The target is a DUF2344 domain-containing protein from Candidatus Omnitrophota, or possibly one domain of it. The site spans strands, adjoining loops and part of a helix, mixing charged side chains with hydrophobic ones.

Target sequence: MSICYDATFHKKGEMVYISHLDLMTLFRRAIRRAALPFVLTGGFTPRVKISIPRALKLGRESNREEMSFWLTEEMPAERIAELMNRELPEGIRVVEIHEGCGTKRG

The starting binder is an antibody Fv: VH: EVTLKESGPALVKPTQTLTLTCTFSGFSLIKKGPGTGWIRQPPGKALEWLANIELNNEKYYNPSLKNRLTISKDTSKNQVVLTMTNMDPVDTATYYCARLYRTSFGVWGQGTMVTVSS VL: DIQMTQSPSSLSASVGDRVTITCLASEDIYNDLAWYQQKPGKAPKLLIYAADNLYSGVPSRFSGSGSGTDYTLTISSLQPEDFATYYCQQNAKFPFTFGGGTKVEIK

Predicted starting complex, target first:
Amino acid sequence: MSICYDATFHKKGEMVYISHLDLMTLFRRAIRRAALPFVLTGGFTPRVKISIPRALKLGRESNREEMSFWLTEEMPAERIAELMNRELPEGIRVVEIHEGCGTKRG
Amino acid sequence: EVTLKESGPALVKPTQTLTLTCTFSGFSLIKKGPGTGWIRQPPGKALEWLANIELNNEKYYNPSLKNRLTISKDTSKNQVVLTMTNMDPVDTATYYCARLYRTSFGVWGQGTMVTVSS
Amino acid sequence: DIQMTQSPSSLSASVGDRVTITCLASEDIYNDLAWYQQKPGKAPKLLIYAADNLYSGVPSRFSGSGSGTDYTLTISSLQPEDFATYYCQQNAKFPFTFGGGTKVEIK
């Protein structure tokens, strides 16, 4: 069983130049170090399951970048953010979390 | 259903400190962690953003108000509090709190009118 | 600070008209643009977030479009309850800033 979360994060300072792949690595490491009950991808090289579906606003600060992650159990949004943000570098901060990744508006 | 309600004094004298409280109903700040913003609107004028408080106690302030603002939350009371120091007649406005949704303001309180006069 | 310029400042229209309101940002805001509706004596209501996403419960006659610095709110067929003031707001960069508003009045 897995639960998908949509997160909004700020990207500021030196992090405005981070590549998509480096950001993926950064979040995967943060999720592992936070000891969140993460879901792994399948295939030959399982990794922490996350998605960053849109191109980053490279070279500019952003108050709204989006990513999704999957957990094996429900957790309060405040607790997830507390644990993740401790492991994220200066310039990347998760500020909103919504349960249910999705195609639904609102 | 989520609702927000602003509360605080309707009349404040110049130089006094304004304290406004936003109370959430039908939603837990601990469980859901909605970001909250404060916005004001002087009579007949456009909206002005004041401050946000978001997950993990992340706080953001309008720099034009030069450290006059303090935002905090009390999750045990399901409340967000805005304090604004050194009030002046130009600060007369309707003050709104609103729940953030993907950094936009999705659900607004009804607003509270604050008049600053001698 | 990012300046948001709304036009027109007011317009008159009839029920059934297609209404278009524009919002110009002083720099690229990467679709971080919201539209709000406000009726006299009431709080604003969110219509559109992230330039073109319809907020929950908002009628489908409202739509948003645009990119870069130029953004548009369209009401495809104006209804009596749509007479209000409309505001755009950028949330790309602090401080968040609003447009000056567009008052839509009955003709």
């Amino acid at each position: 069983m897995s639960i998908c979360y949509d997160a909004t994060f700020h990207k500021k300072g030196e992090m405005v130049y981070i590549s998509h792949l480096d950001l993926m690595t950064l979040f995967r490491r943060a999720i592992r170090r936070a000891a969140l009950p993460f879901v792994l991808t399948g295939g030959f090289t399982p990794r922490v399951k996350i998605s960053i579906p849109r191109a980053l606003k490279l070279g500019r600060e952003s108050n709204r970048e989006e990513m999704s992650f999957w957990l094996t159990e429900e957790m309060p949004a405040e607790r997830i953010a507390e644990l993740m943000n401790r492991e994220l570098p200066e310039g990347i901060r998760v500020v909103e979390i919504h349960e249910g990744c999705g195609t639904k508006r609102g | 259903e989520v609702t927000l309600k602003e509360s605080g004094p309707a009349l404040v004298k110049p130089t006094q400190t304004l304290t406004l409280t936003c109370t959430f109903s039908g939603f837990s700040l601990i469980k859901k962690g909605p970001g909250t913003g404060w916005i004001r609107q002087p009579p007949g004028k456009a909206l002005e953003w004041l401050a946000n408080i978001e997950l993990n106690n992340e706080k953001y302030y309008n720099p034009s108000l030069k450290n006059r603002l303090t935002i905090s939350k009390d999750t045990s009371k399901n409340q967000v509090v805005l304090t604004m120091t050194n009030m002046d007649p130009v600060d007369t406005a309707t003050y709104y709190c609103a729940r953030l949704y993907r950094t936009s303001f999705g659900v607004w309180g009804q607003g509270t009118m604050v008049t600053v006069s001698s | 600070d990012i300046q948001m310029t709304q036009s027109p400042s007011s317009l008159s229209a009839s029920v059934g008209d297609r209404v278009t309101i524009t919002c110009l940002a002083s720099e690229d805001i990467y679709n971080d643009l919201a539209w709000y509706q406000q009726k006299p004596g009431k709080a604003p209501k969110l219509l559109i977030y992230a330039a073109d996403n319809l907020y929950s419960g908002v009628p489908s006659r409202f739509s948003g479009s645009g990119s870069g610095t130029d953004y548009t709110l369209t009401i495809s067929s104006l209804q009596p309850e749509d007479f209000a003031t409309y505001y755009c707001q950028q949330n790309a960069k602090f401080p968040f800033t609003f447009g000056g508003g567009t008052k839509v009045e009955i003709k």

All structures and binding effects here are computed, and none is measured. H: and L: mark the binder's heavy and light chains, each numbered sequentially, and unprefixed residues belong to the target. Each step is compared with the current lead, initially the starting Fv.

What does H:E58K + H:Y60T + L:A50Y do? The modelled interaction gets much weaker. In CDR-H2, H:Glu58 forms a salt bridge with Arg93, and H:Tyr60 packs against and hydrogen-bonds to His10. Reversing the charge and removing the ring could undo these contacts, while L:Tyr50 adds bulk near Arg64. The variant cannot be placed reliably, so these remain inferences.

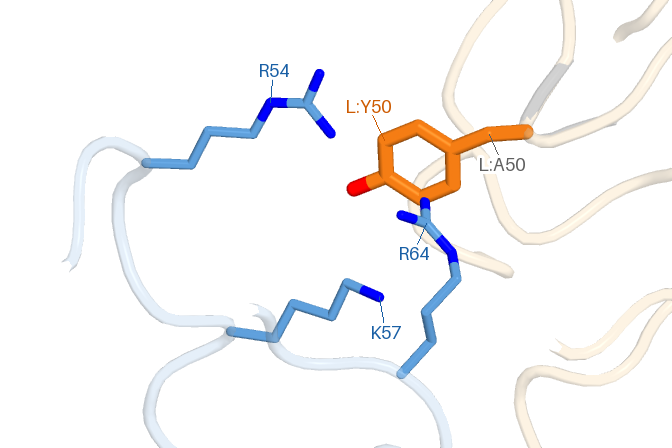
L:A50Y overlaid on the lead's pose, with the old side chain gray, the new one orange, and target residues Arg54, Lys57 and Arg64 blue. Only one of the repeated predictions is pictured each time, with dashes for its possible hydrogen bonds; a bond that most other predictions lack is treated as absent in the text.

How about the larger rings of H:L55Y + L:F96W? They are computed to be strongly unfavorable. H:Leu55 in CDR-H2 nestles between helix residues Ala77, Glu78 and Ala81 and the strand from Val95 to Ile97, where tyrosine may not fit. L:Phe96 in CDR-L3 only grazes Asn63. No dependable pose emerges to separate their effects.

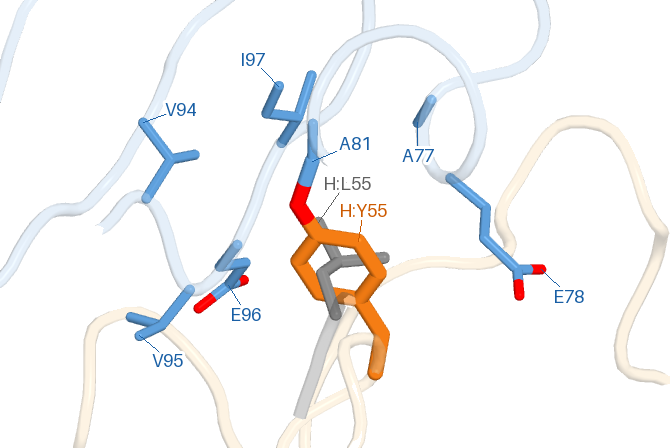
H:L55Y beside Ala77, Glu78, Ala81 and Val95.

And with a different partner, in H:T103M + L:F96W? The modelled interaction weakens. H:Thr103 in CDR-H3 rests against Arg64 and makes a backbone hydrogen bond to Glu96. The variant's contacts are uncertain, though the tryptophan shared with the previous step is a suspect.

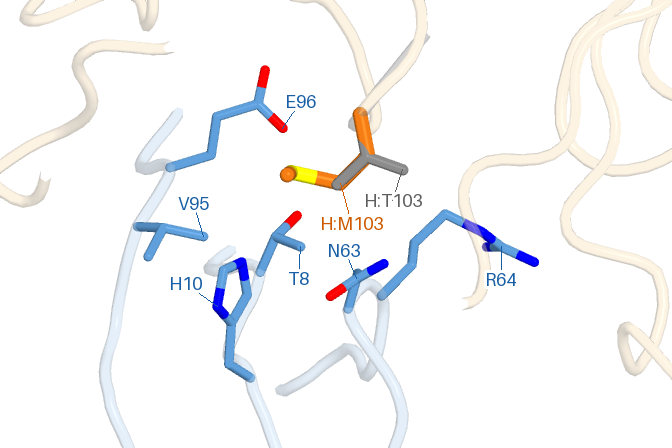
H:T103M among His10, Asn63, Arg64 and Glu96.

What comes of H:I30L + H:Y60L? Predicted binding falls sharply, leaving no trustworthy pose. H:Ile30 in CDR-H1 merely brushes Pro76 and Glu78, so the likelier cost is at H:Tyr60, where leucine offers His10 neither ring nor hydroxyl.

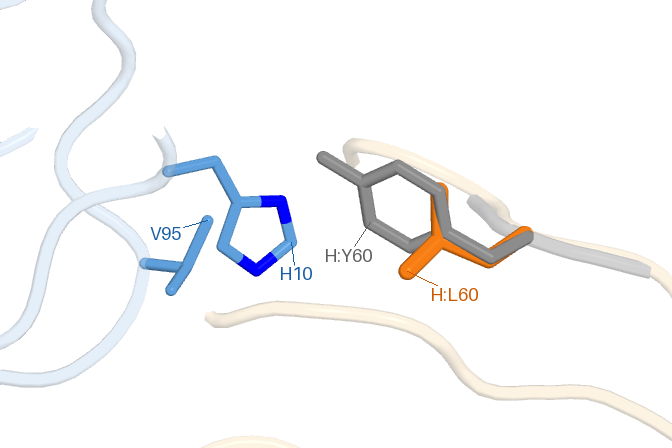
H:Y60L laid onto the lead's pose near His10 and Val95.

Suppose we add polarity with H:L55H + L:A50E? The pair is computed to be very unfavorable. Glutamate might complement Arg64, but histidine brings a polar ring into the largely hydrophobic seat of H:Leu55. That mismatch is plausible, although the binding geometry is unresolved.

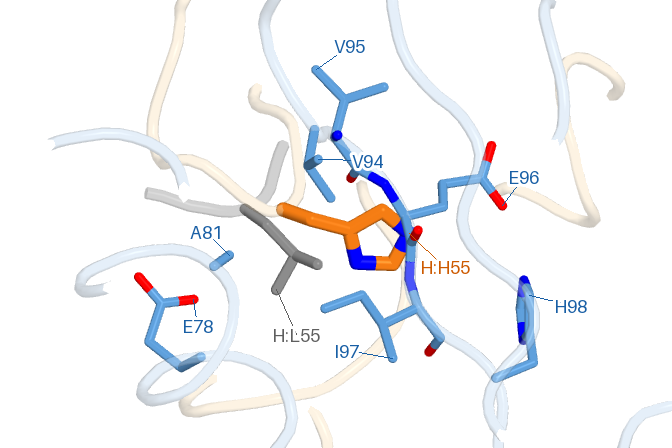
H:L55H superimposed on the lead's pose near Glu78, Ala81 and Val95.

How does H:N56T + H:T103G fare? The modelled interaction is essentially unchanged, and the lead stays. H:Thr56 gives up the asparagine's contacts with Glu78 and Ala81, and H:Gly103 hardly reaches Arg64 or Glu96. The framework salt bridge from H:Lys73 to Glu78 also goes. New links from H:Lys31 to Glu74 and H:Glu54 to His10 may compensate.

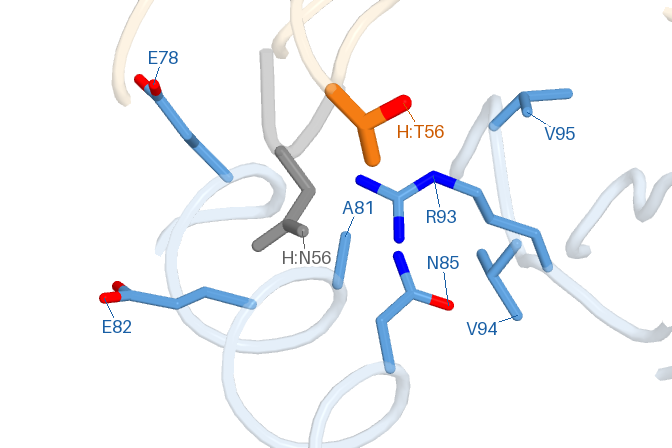
H:N56T near Glu78, Ala81, Asn85 and Arg93.

What would you expect from H:Y60S + H:Y101E + H:T103L? It is computed to be highly unfavorable. The rings lying against His10 and His98 both disappear, and the new glutamate may be repelled by Glu96. With no reliable pose, the leucine's part is unknown.

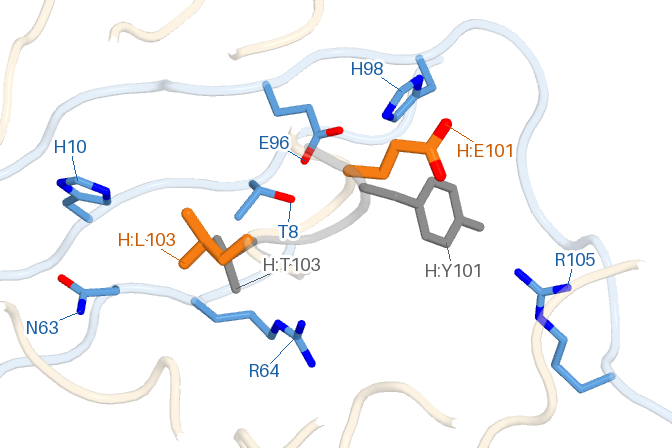
H:Y101E + H:T103L with His10, Arg64, Glu96 and His98.

What about H:Y101F + H:R102Y + L:F96W? The modelled interaction becomes far weaker, and its geometry uncertain. Phenylalanine keeps a ring for His98, but tyrosine cannot replace the salt bridges from H:Arg102 to Asp6 and Glu66. The lost charge is a likely cause, with the tryptophan again confounding it.

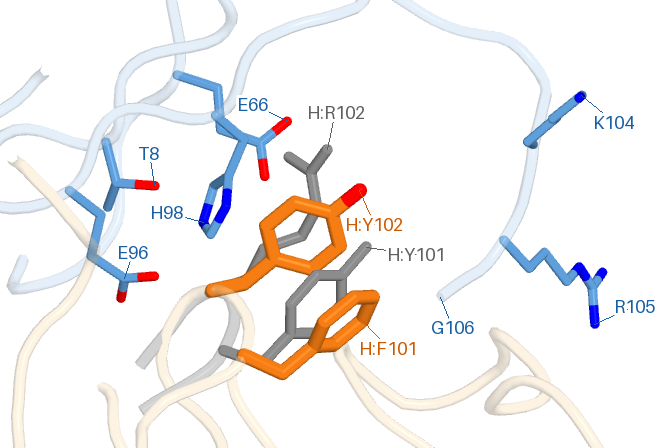
H:Y101F + H:R102Y overlaid on the lead's pose near Glu66, Glu96 and His98.

What happens in CDR-H1 with H:K32T + H:G33A? The modelled interaction gets much stronger, and this becomes the current lead. H:Lys32 only skims the target, whereas H:Thr32 packs against His98. Where glycine has no steady contact, H:Ala33 meets Ala77 and Glu78 and pairs its backbone with that of Ile97.

The pose also shifts. H:Ile30 takes over the backbone bond to Ala77 from H:Lys31, which now bonds to the Glu99 backbone and forms a salt bridge with Glu74, while H:Leu55 loses its backbone bond to Val95. Together, a branched threonine and a residue less flexible than glycine may settle the loop along the strand.

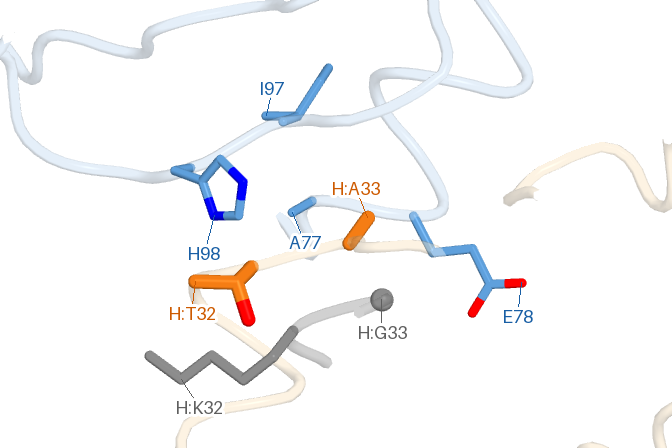
H:K32T + H:G33A beside Ala77, Glu78, Ile97 and His98.

From there, where does H:A33M + L:N53W + L:F94S take us? To a far weaker modelled interaction, with no settled pose. Methionine may crowd the alanine's niche, and serine removes the ring that L:Phe94 lays against Asn63. L:Asn53 in CDR-L2 scarcely meets Lys104, so its contacts explain little.

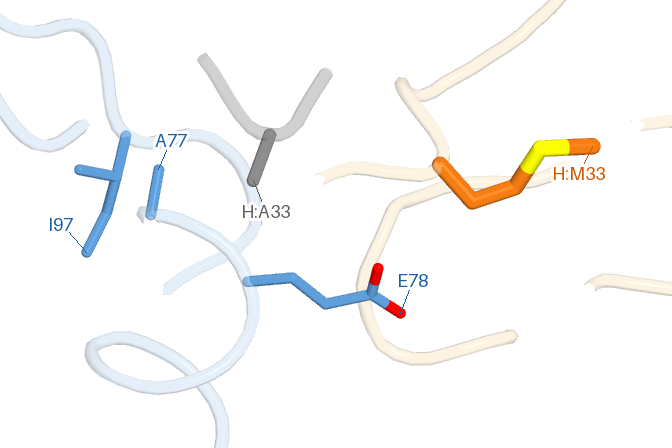
H:A33M laid onto the lead's pose beside Ala77, Glu78 and Ile97.

How would you judge H:E58D + H:L100H + H:Y101M? It is computed to be strongly unfavorable. H:Asp58 stays peripheral, H:Met101 still touches His98, and H:His100 gains a hydrogen bond to Glu96. However, H:Thr103 loses its backbone bond to that glutamate, and L:Tyr30 its packing with Lys57. The new bond may come at the expense of a better loop arrangement.

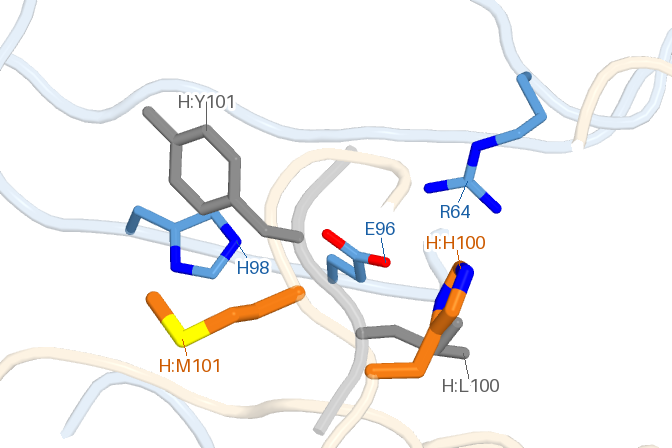
H:L100H + H:Y101M with Arg64, Glu96 and His98.

What follows from H:I30T + H:L55I? The pair is computed to be favorable and is carried forward. H:Thr30 keeps the backbone bond to Ala77 and adds packing against Pro76. H:Ile55 retains Val95 while easing away from Glu78 and Ala81, and H:Arg102 now packs against Glu66. The added packing may explain the gain, but neither mutation can take sole credit.

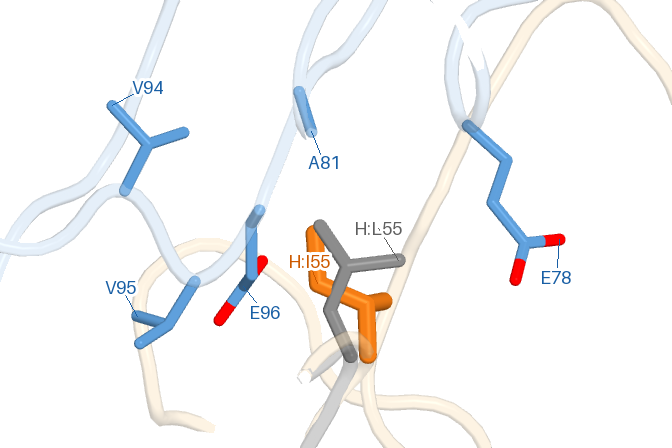
H:L55I near Glu78, Ala81 and Val95.

What if we remove one acid and add another, with H:E54I + L:Y30E? The modelled interaction gets weaker. L:Glu30 in CDR-L1 turns a hydrogen bond with Arg60 into a salt bridge, but H:Ile54 keeps only Val95, losing the glutamate's hydrogen bond and packing with His10. That loss, or the missing tyrosine ring, may outweigh the exposed charge pair.

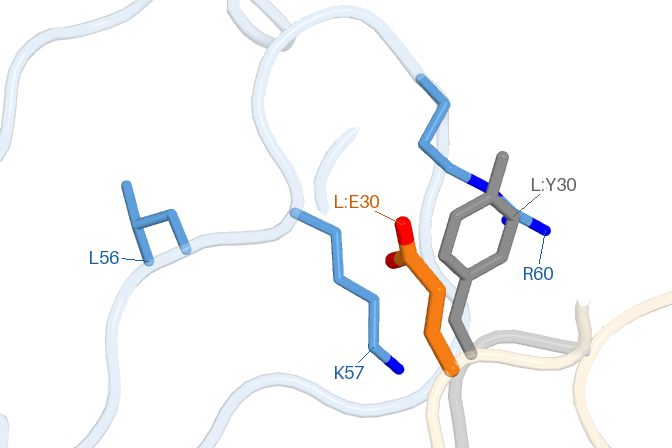
L:Y30E beside Leu56, Lys57 and Arg60.

And H:A33M + H:I55H? These mutations are computed to be very unfavorable. H:Met33 reaches further, to Ala81, Val95 and Glu96, while H:His55 trades Val95 packing for a hydrogen bond to Glu78, and H:Glu54 stops packing against His10. The larger side chains may compete for one patch, so added contact need not mean a better fit.

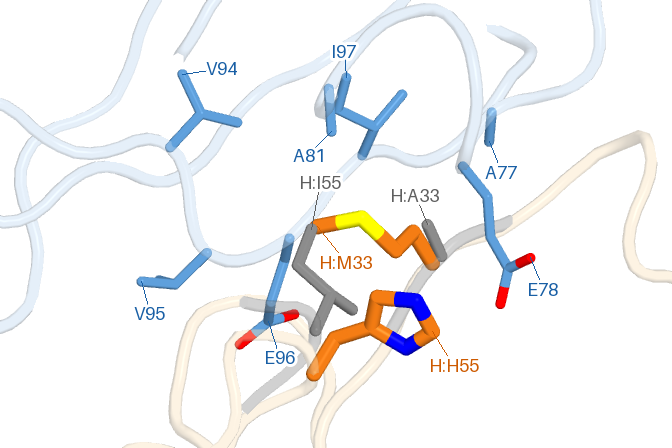
H:A33M + H:I55H among Glu78, Ala81, Val95 and Ile97.

What do you make of H:P34A + H:L100I + H:T103M? The modelled interaction strengthens, giving a new lead. H:Ala34 and H:Ile100, like their predecessors, make only glancing contact. H:Met103 preserves the Arg64 packing and Glu96 backbone bond, and its flexible side chain extends to His10 and Asn63. That may supply the gain, but the same mutation appears in a weaker predicted variant with L:F96W, so its companions or the shifted pose probably matter.

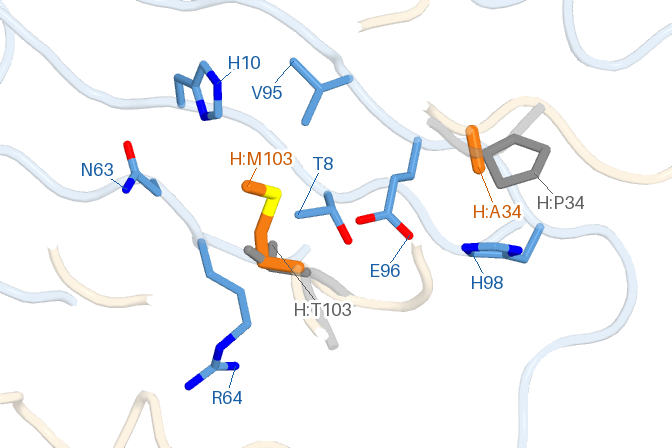
H:P34A + H:T103M with His10, Asn63, Arg64, Glu96 and His98.

This lead is the best design overall, with much stronger predicted binding than the start and a confidently modelled interface. It carries H:I30T + H:K32T + H:G33A + H:P34A + H:L55I + H:L100I + H:T103M.

Its sequence: VH: EVTLKESGPALVKPTQTLTLTCTFSGFSLTKTAAGTGWIRQPPGKALEWLANIEINNEKYYNPSLKNRLTISKDTSKNQVVLTMTNMDPVDTATYYCARIYRMSFGVWGQGTMVTVSS VL: DIQMTQSPSSLSASVGDRVTITCLASEDIYNDLAWYQQKPGKAPKLLIYAADNLYSGVPSRFSGSGSGTDYTLTISSLQPEDFATYYCQQNAKFPFTFGGGTKVEIK

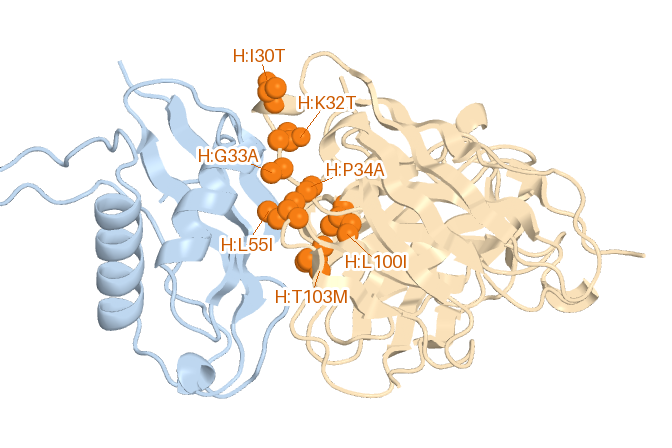
The final complex, with the target pale blue, the binder pale orange and side chains that differ from the start as orange spheres.

So what does this target want? The predictions favor a CDR-H1 whose backbone bonds to Ala77, Ile97 and Glu99, with compact side chains at H:Thr30, H:Thr32 and H:Ala33. They favor aliphatic H:Ile55 against Val95, a hydrogen-bonding partner for His10 in H:Glu54, and, in this setting, the long reach of H:Met103. Complementary charges surround these: H:Lys31 with Glu74 and Glu99, H:Arg102 with Asp6 and Glu66, and L:Asp32 with Lys57 and Arg64. Aromatic rings complete the interface, with H:Tyr101 on His98, L:Tyr30 on Lys57 and Arg60, and L:Phe94 on Asn63.

The predictions disfavor variants that enlarge H:Ala33 to methionine, put a ring in place of H:Ile55, carry L:F96W, or remove the charge of H:Arg102 or the rings of H:Tyr60 and H:Tyr101. Because every mutation comes with others, each preference is an inference from combinations.